Editing a minibinder against H/ACA ribonucleoprotein complex subunit 2

The starting design is a 64-residue minibinder with two helices joined by a loop, and the modelling finds no convincing way to seat it on its target. That target is H/ACA ribonucleoprotein complex subunit 2 from flowering plants (Mesangiospermae), possibly just one domain of it. All structures and binding effects here are computed, not measured.

Target sequence: MTLKKGANEATKTLNRGISEFVVMAADAEPLEILLHLPLLAEDKNVPYVFVPSKQALGRACGVTRPVIACSVTSNEASQLKSQIQQLKDAIEKLLI

Starting binder: PTEALKKARSLLKIVIEAAKKPLKKIKKSSGSDDSDDEADELKEIITFLSKILKEIEEEILERQ

Modelled complex:
């Protein structure tokens, strides 16, 4: 299970179907990212959340630069698959 | 917007708690180099999610 940092990496992981969870910054630039990534995540059935600041997301990712999007990815050896499924189930119930 | 933040808070709490169980399993099976790599990656994820949860909780308080 790996943290991919950046909008390009998040997009790639969503397109490849390996993303389990996406975090985006609500103040992201360009605004097109805020339109594109949520729609792509919904199309792929991937849960996502927003944080208020790209600086805060960057600090959470362990980098000194702002980060506008992150993707938590799974690999085939992940031991979190059942927990990720519980998360997906919970998100589907909360989206109503 | 505050309701969306509360949803994110609830989801993150669930994911963080769920991530702690496999971390304990990996540590219990310690002695393998593969286990160290998985434990480090899982620790990074837990740390990341905990910081995100903290930011969301602070934003909720500011909006109250």
């Amino acid at each position: 299970m790996t943290l991919k940092k950046g909008a390009n990496e998040a997009t790639k992981t969503l397109n490849r179907g390996i993303s389990e969870f996406v975090v985006m910054a609500a103040d992201a630039e360009p605004l097109e990212i805020l339109l594109h990534l949520p729609l792509l995540a919904e199309d792929k059935n991937v849960p996502y959340v927003f944080v208020p600041s790209k600086q805060a997301l960057g600090r959470a990712c362990g980098v000194t630069r702002p980060v506008i999007a992150c993707s938590v990815t799974s690999n085939e050896a992940s031991q979190l698959k059942s927990q990720i499924q519980q998360l997906k189930d919970a998100i589907e119930k909360l989206l109503i | 917007p505050t309701e969306a933040l509360k949803k994110a808070r609830s989801l993150l709490k669930i994911v963080i708690e769920a991530a702690k169980k496999p971390l304990k399993k990996i540590k219990k099976s310690s002695g393998s180099d593969d286990s160290d790599d998985e434990a480090d990656e899982l620790k990074e994820i837990i740390t990341f999610l905990s910081k995100i949860l903290k930011e969301i909780e602070e934003e909720i308080l500011e909006r109250q």

Each trial edits the best design so far, called the parent. Residues belong to the binder unless identified as the target's.

1. p.Leu49Phe + p.Glu55Ile is predicted to be an improvement. The binder now takes up a defined position, with both new side chains of its second helix at the interface. Phe49 rests against target Phe21 and Val72, and Ile55 against target Val51, Pro52 and Ala56, a nonpolar patch that plausibly suits isoleucine better than charged glutamate. Both edits are kept.

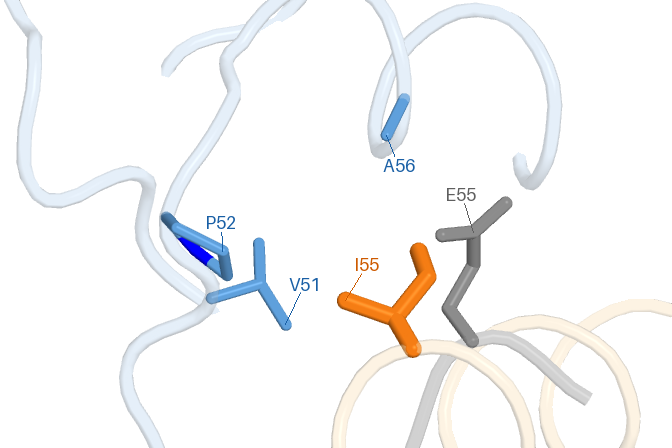
p.Glu55Ile beside target Val51, Pro52 and Ala56, with the old side chain gray, the new one orange and target residues blue. Only one of the repeated predictions is pictured each time, with dashes for its possible hydrogen bonds; the discussion ignores those that don't recur across predictions.

2. For p.Lys25Glu + p.Phe49Leu, the computed verdict is inconsequential. Position 25 gives up a faint touch on target Gln83, Leu49 keeps target Phe21 but loses target Val72, and Ile26 leaves target Leu80. That position 49 can revert so cheaply hints that Ile55 mattered more in trial 1. The parent stays.

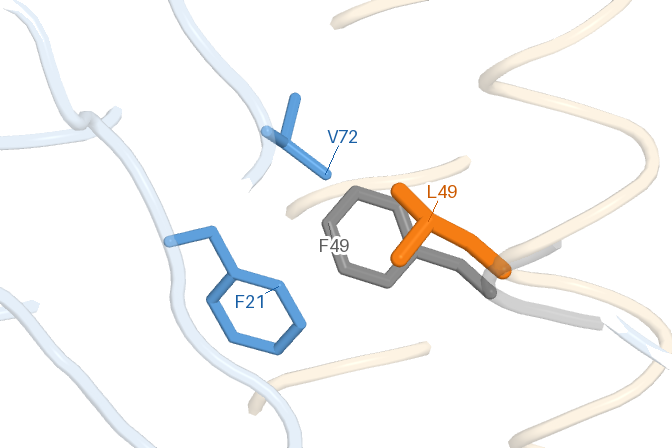
p.Phe49Leu beside target Phe21 and Val72.

3. Predicted binding after p.Leu5Tyr + p.Ile45Lys: improved. Leu5 had no lasting contact, whereas Tyr5 reaches target Val51 and Pro52. Ile45 lay against target Met1 and Val72; Lys45 lies against target Thr2 and Val72, forms a salt bridge with target Glu20 and hydrogen-bonds to the backbone of target Thr73. Lysine's greasy stem and charged tip seem suited to this mixed surface. Elsewhere, Ile52 trades target Ala60 for target Val23 and Ile56 gains target Val51, while contacts with target Leu80 and Ile91 lapse. Both edits carry forward.

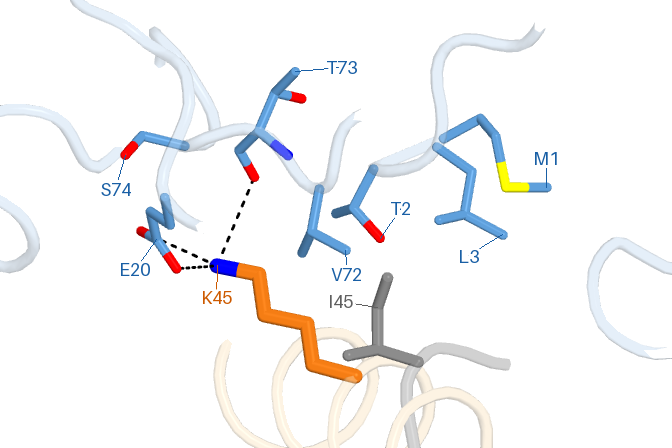
p.Ile45Lys among target Met1, Thr2, Glu20, Val72 and Thr73.

4. Swapped into the parent, p.Phe48Leu + p.Glu59Asp severely impairs predicted binding. Phe48 sat in a hydrophobic pocket formed by target Leu3, Val23, Leu57, Ala60, Cys61, Cys70 and Val72, while Glu59 leaned on target Pro52. The variant has no reliable placement and is dropped. Leucine may underfill the pocket, though the shorter aspartate could contribute too.

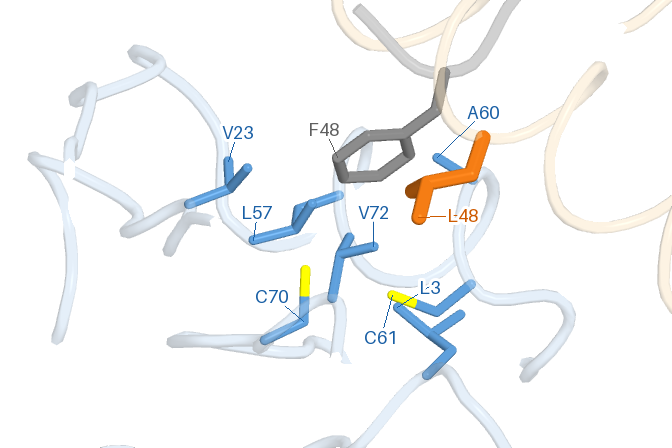
p.Phe48Leu among target Leu3, Val23, Leu57, Ala60, Cys61, Cys70 and Val72.

5. p.Leu11His + p.Glu41Pro + p.Glu59Gln is predicted to weaken binding greatly. In the parent, Leu11 met target Phe21 and Pro47, Glu41 grazed target Thr2, and Glu59 met target Pro52. No clear binding arrangement survives. Proline may disrupt the second helix, but the three effects cannot be separated. None is kept.

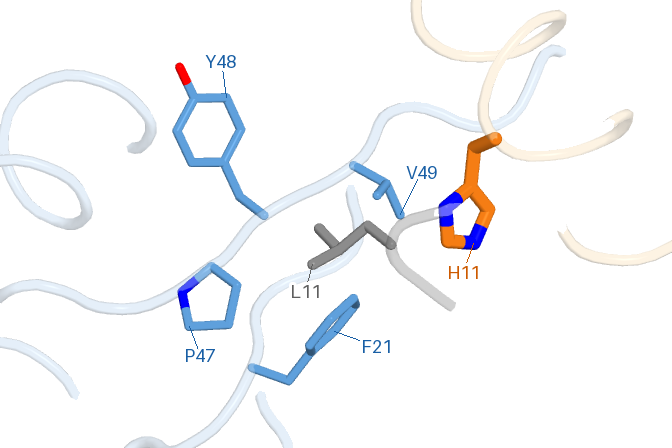
p.Leu11His laid onto the parent's pose, near target Phe21, Pro47, Tyr48 and Val49.

6. p.Glu41Val + p.Phe48His + p.Glu59Asp is expected to be a major setback. The binder again loses its defined seat. Histidine keeps a ring at position 48, but a smaller, more polar one, probably a poor match for the greasy pocket. The contacts of Glu41 and Glu59 with target Thr2 and Pro52 are also at stake. The parent stands.

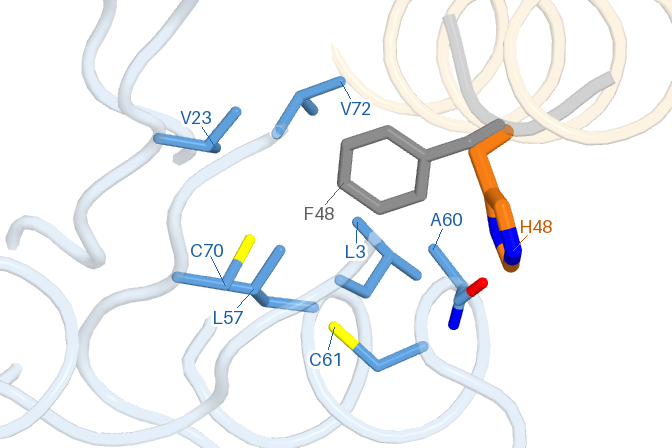
p.Phe48His laid onto the parent's pose, among target Leu3, Val23, Leu57 and Cys70.

7. For p.Glu41Ala + p.Ile52Phe, the computed verdict is strongly detrimental. Glu41 only brushed target Thr2, but Ile52 nestled against target Val23 and Val51, one helical turn from Phe48. A bulky ring may not fit there, which could explain why the variant cannot be placed with confidence. It is discarded.

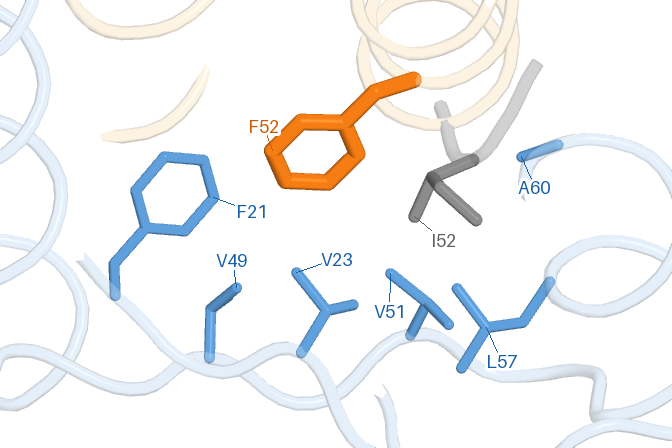
p.Ile52Phe near target Phe21, Val23, Val51 and Leu57.

8. Predicted binding after p.Lys25Ile + p.Glu41Val: about the same. Position 25 has no stable contact either way, and Val41 turns a light touch on target Thr2 into packing without evident benefit. Since valine is tolerated here, the other two edits are the likelier culprits in trial 6. The parent is retained.

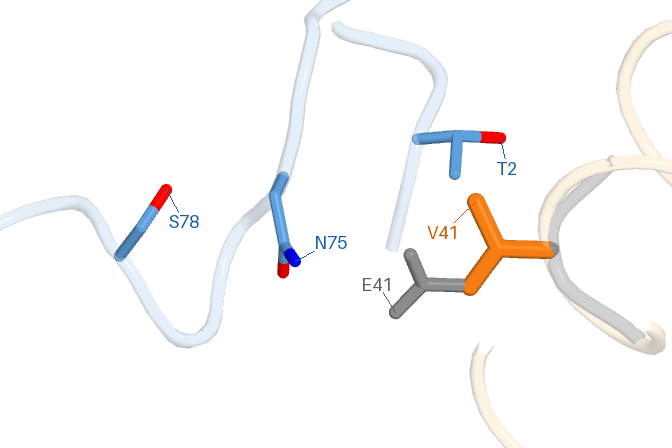
p.Glu41Val near target Thr2, Asn75 and Ser78.

9. Introduced into the parent, p.Leu11Gln + p.Phe48Leu + p.Glu59Trp sharply impairs modelled binding. The edits alter side chains that met target Phe21 and Pro47, the pocket, and target Pro52, respectively, and no dependable complex emerges. Leu48, shared with trial 4, is a natural suspect, although position 59 changes both times. All three are dropped.

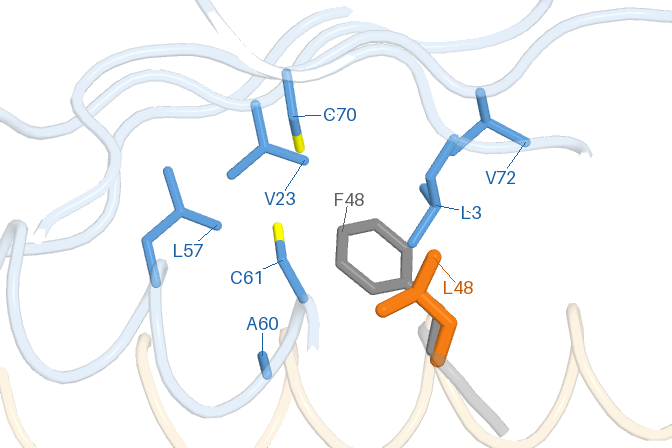
p.Phe48Leu laid onto the parent's pose, among target Val23, Ala60, Cys61 and Val72.

10. p.Ala18Met + p.Asp34Ile is predicted to strengthen binding. Ala18, on the first helix, made no consistent contact, while the longer, flexible Met18 reaches target Leu80 and Gln83. Position 34, in the loop, has no steady partner before or after. The added packing is the visible explanation, though neither edit is tested alone. Both join the parent.

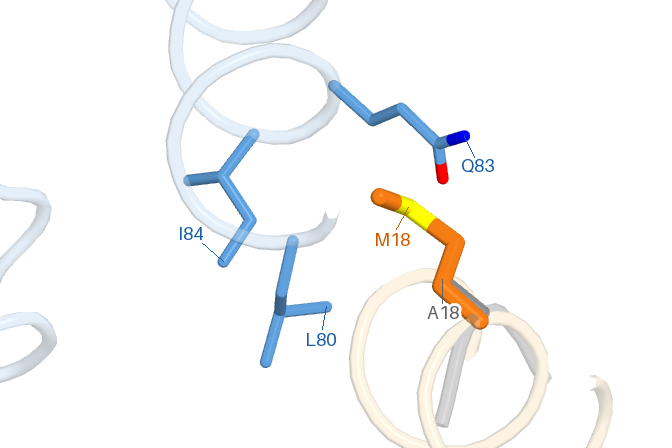
p.Ala18Met near target Leu80, Gln83 and Ile84, with the old binder laid onto the new pose.

11. p.Phe48Tyr + p.Ile56Ala is expected to be a large setback. The binder no longer settles on the target. Tyrosine would push a hydroxyl into the nonpolar pocket, where it may lack room or a hydrogen-bond partner, and alanine removes most of the side chain that met target Val51. Neither is kept.

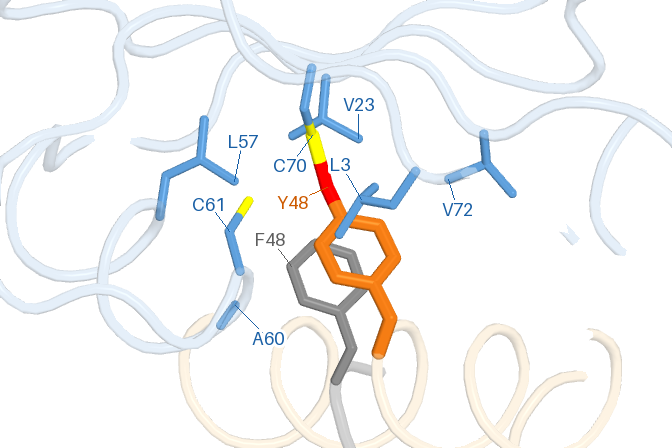
p.Phe48Tyr among target Leu3, Val23, Leu57, Cys61 and Cys70.

12. For p.Glu38Lys + p.Phe48Ile + p.Ile56Phe, the computed verdict is highly detrimental. Glu38 sat close to the like-charged target Glu76, so lysine looks sensible, but the variant yields no trustworthy pose in which to check it. Branched isoleucine probably cannot mimic the flat ring of Phe48, and Phe56 may crowd target Val51. The parent remains.

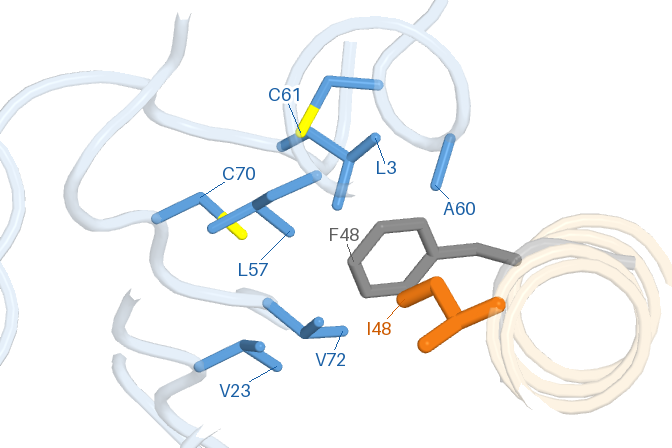
p.Phe48Ile laid onto the parent's pose, among target Leu3, Val23, Ala60 and Val72.

13. Predicted binding after p.Lys45Thr + p.Phe48Trp: greatly reduced. Short, neutral threonine cannot reproduce the salt bridge to target Glu20 and is unlikely to reach the backbone of target Thr73. Tryptophan may simply be too big for the pocket. Either could account for the loss of a defined complex, and both are dropped.

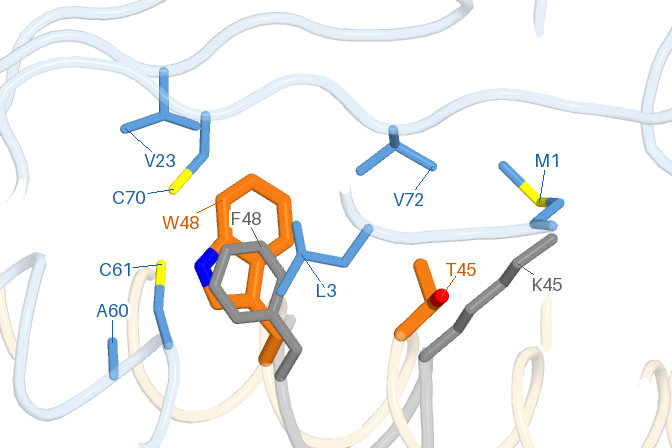
p.Lys45Thr + p.Phe48Trp near target Met1, Leu3, Val23, Cys70 and Val72.

14. Swapped into the parent, p.Lys45Glu + p.Ile52Met badly impairs predicted binding. Reversing the charge at position 45 would turn attraction to target Glu20 into repulsion, while methionine changes the shape presented to target Val23. With no credible pose to inspect, both explanations remain inferences. The parent is unchanged.

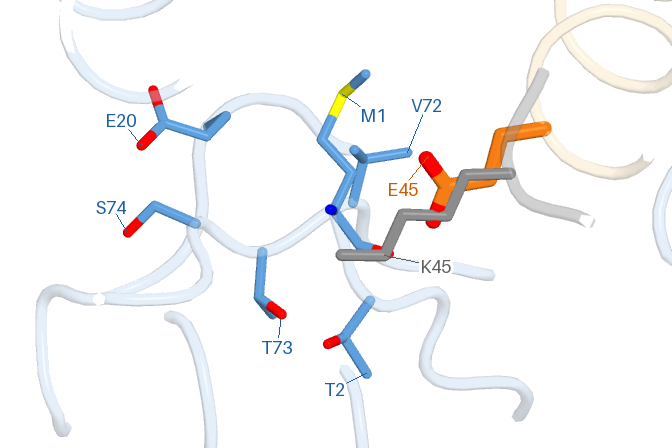
p.Lys45Glu near target Thr2, Glu20, Val72 and Thr73.

15. p.Leu11Arg + p.Ser30Gly + p.Glu41Asp is predicted to strengthen binding. Where Leu11 touched target Phe21, Arg11 lies along target Val49 and hydrogen-bonds to the backbone of target Tyr48. Asp41 exchanges packing against target Thr2 for a hydrogen bond to the backbone of target Met1. Loop position 30 stays unengaged, and Lys45 gains target Met1 but loses its bond to target Thr73. The new backbone bonds plausibly outweigh that loss. All three edits carry forward.

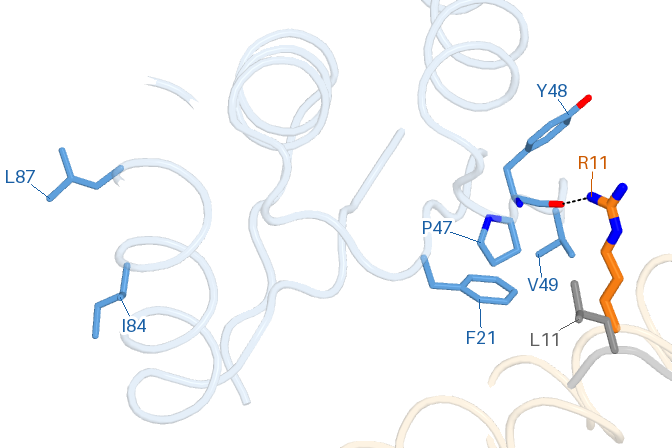
p.Leu11Arg near target Phe21, Pro47, Tyr48 and Val49.

16. p.Glu44Pro + p.Phe49Tyr is expected to be a severe setback. The binder still docks, and Tyr49 meets target Phe21 and Val72 as Phe49 did. However, Glu44 both packed against target Met1 and bonded to its backbone, whereas Pro44 only skims it, and Phe48 loses touch with it too. This points toward the proline, which may also distort the helix, without clearing the tyrosine. Neither is kept.

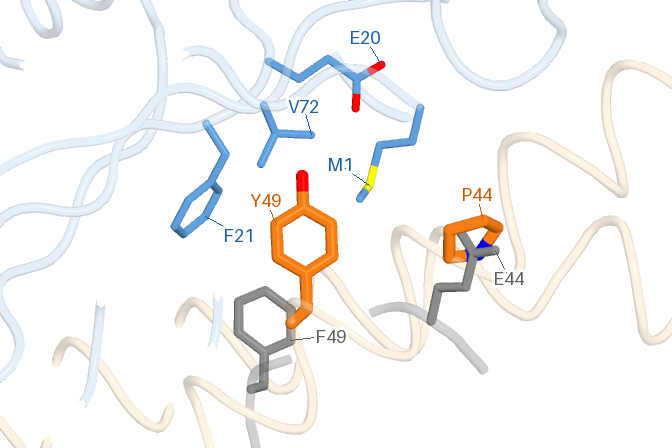
p.Glu44Pro + p.Phe49Tyr near target Met1, Glu20, Phe21 and Val72.

17. For p.Pro1Ser + p.Asp37Ala + p.Ile56Val, the computed verdict is beneficial. Positions 1 and 37 have no persistent contact before or after, and Val56 merely brushes target Phe50 and Val51, where Ile56 pressed against the latter. The contacts do not explain the gain. All three edits are kept.

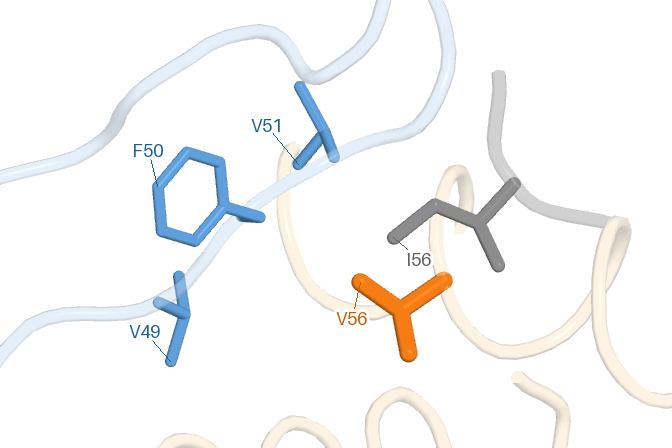
p.Ile56Val near target Val49, Phe50 and Val51.

18. Predicted binding after p.Lys24Arg + p.Glu58Asp: essentially unchanged. Both edits preserve charge, and neither position engages the target before or after, which fits the lack of effect. The parent stays.

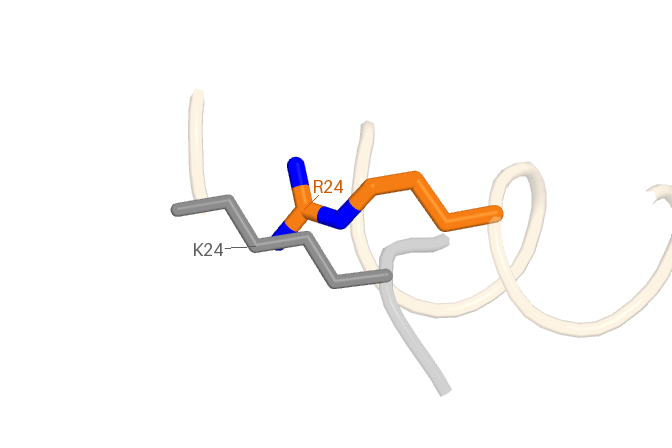
p.Lys24Arg, with no target residue close enough to be drawn.

The best design overall comes from trial 17 and carries the edits of trials 1, 3, 10, 15 and 17. It is predicted to bind far better than the start, with a confidently modelled interface.

Final binder: STEAYKKARSRLKIVIEMAKKPLKKIKKSGGSDISDAEADDLKEKITFFSKILKIVEEEILERQ

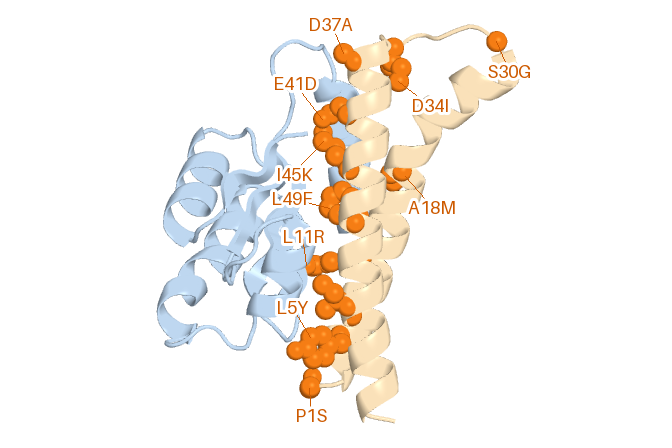
The whole final complex, with the target pale blue, the binder pale orange and side chains that differ from the start as orange spheres.

The predictions favor a binder whose second helix lays a closely fitted hydrophobic face on this target. At its center, Phe48 fills the pocket around target Leu3, Val23, Ala60, Cys61, Cys70 and Val72. Ile52 adjoins it at target Val23, and Ile55 covers target Val51, Pro52 and Ala56. Phe49 meets target Phe21 and Val72, although leucine appears acceptable there.

Around that core, they favor polar side chains with specific partners: Lys45 for target Glu20, Asp41 and Glu44 for the backbone of target Met1, and Arg11 for the backbone of target Tyr48. The first helix seems to benefit from side chains with reach, such as Tyr5 at target Val51 and Pro52, and Met18, which ends up against target Leu87.

They argue against replacing Phe48, since every variant with leucine, isoleucine, histidine, tyrosine or tryptophan there fares far worse. They also discourage phenylalanine or methionine at position 52, losing the positive charge at 45, and proline within the second helix. Each of these comes bundled with other edits, so individual blame is inferred, and the role of Glu59, changed only alongside other suspects, remains open. The safest predicted course is to preserve the shape of the core and add contacts around its rim.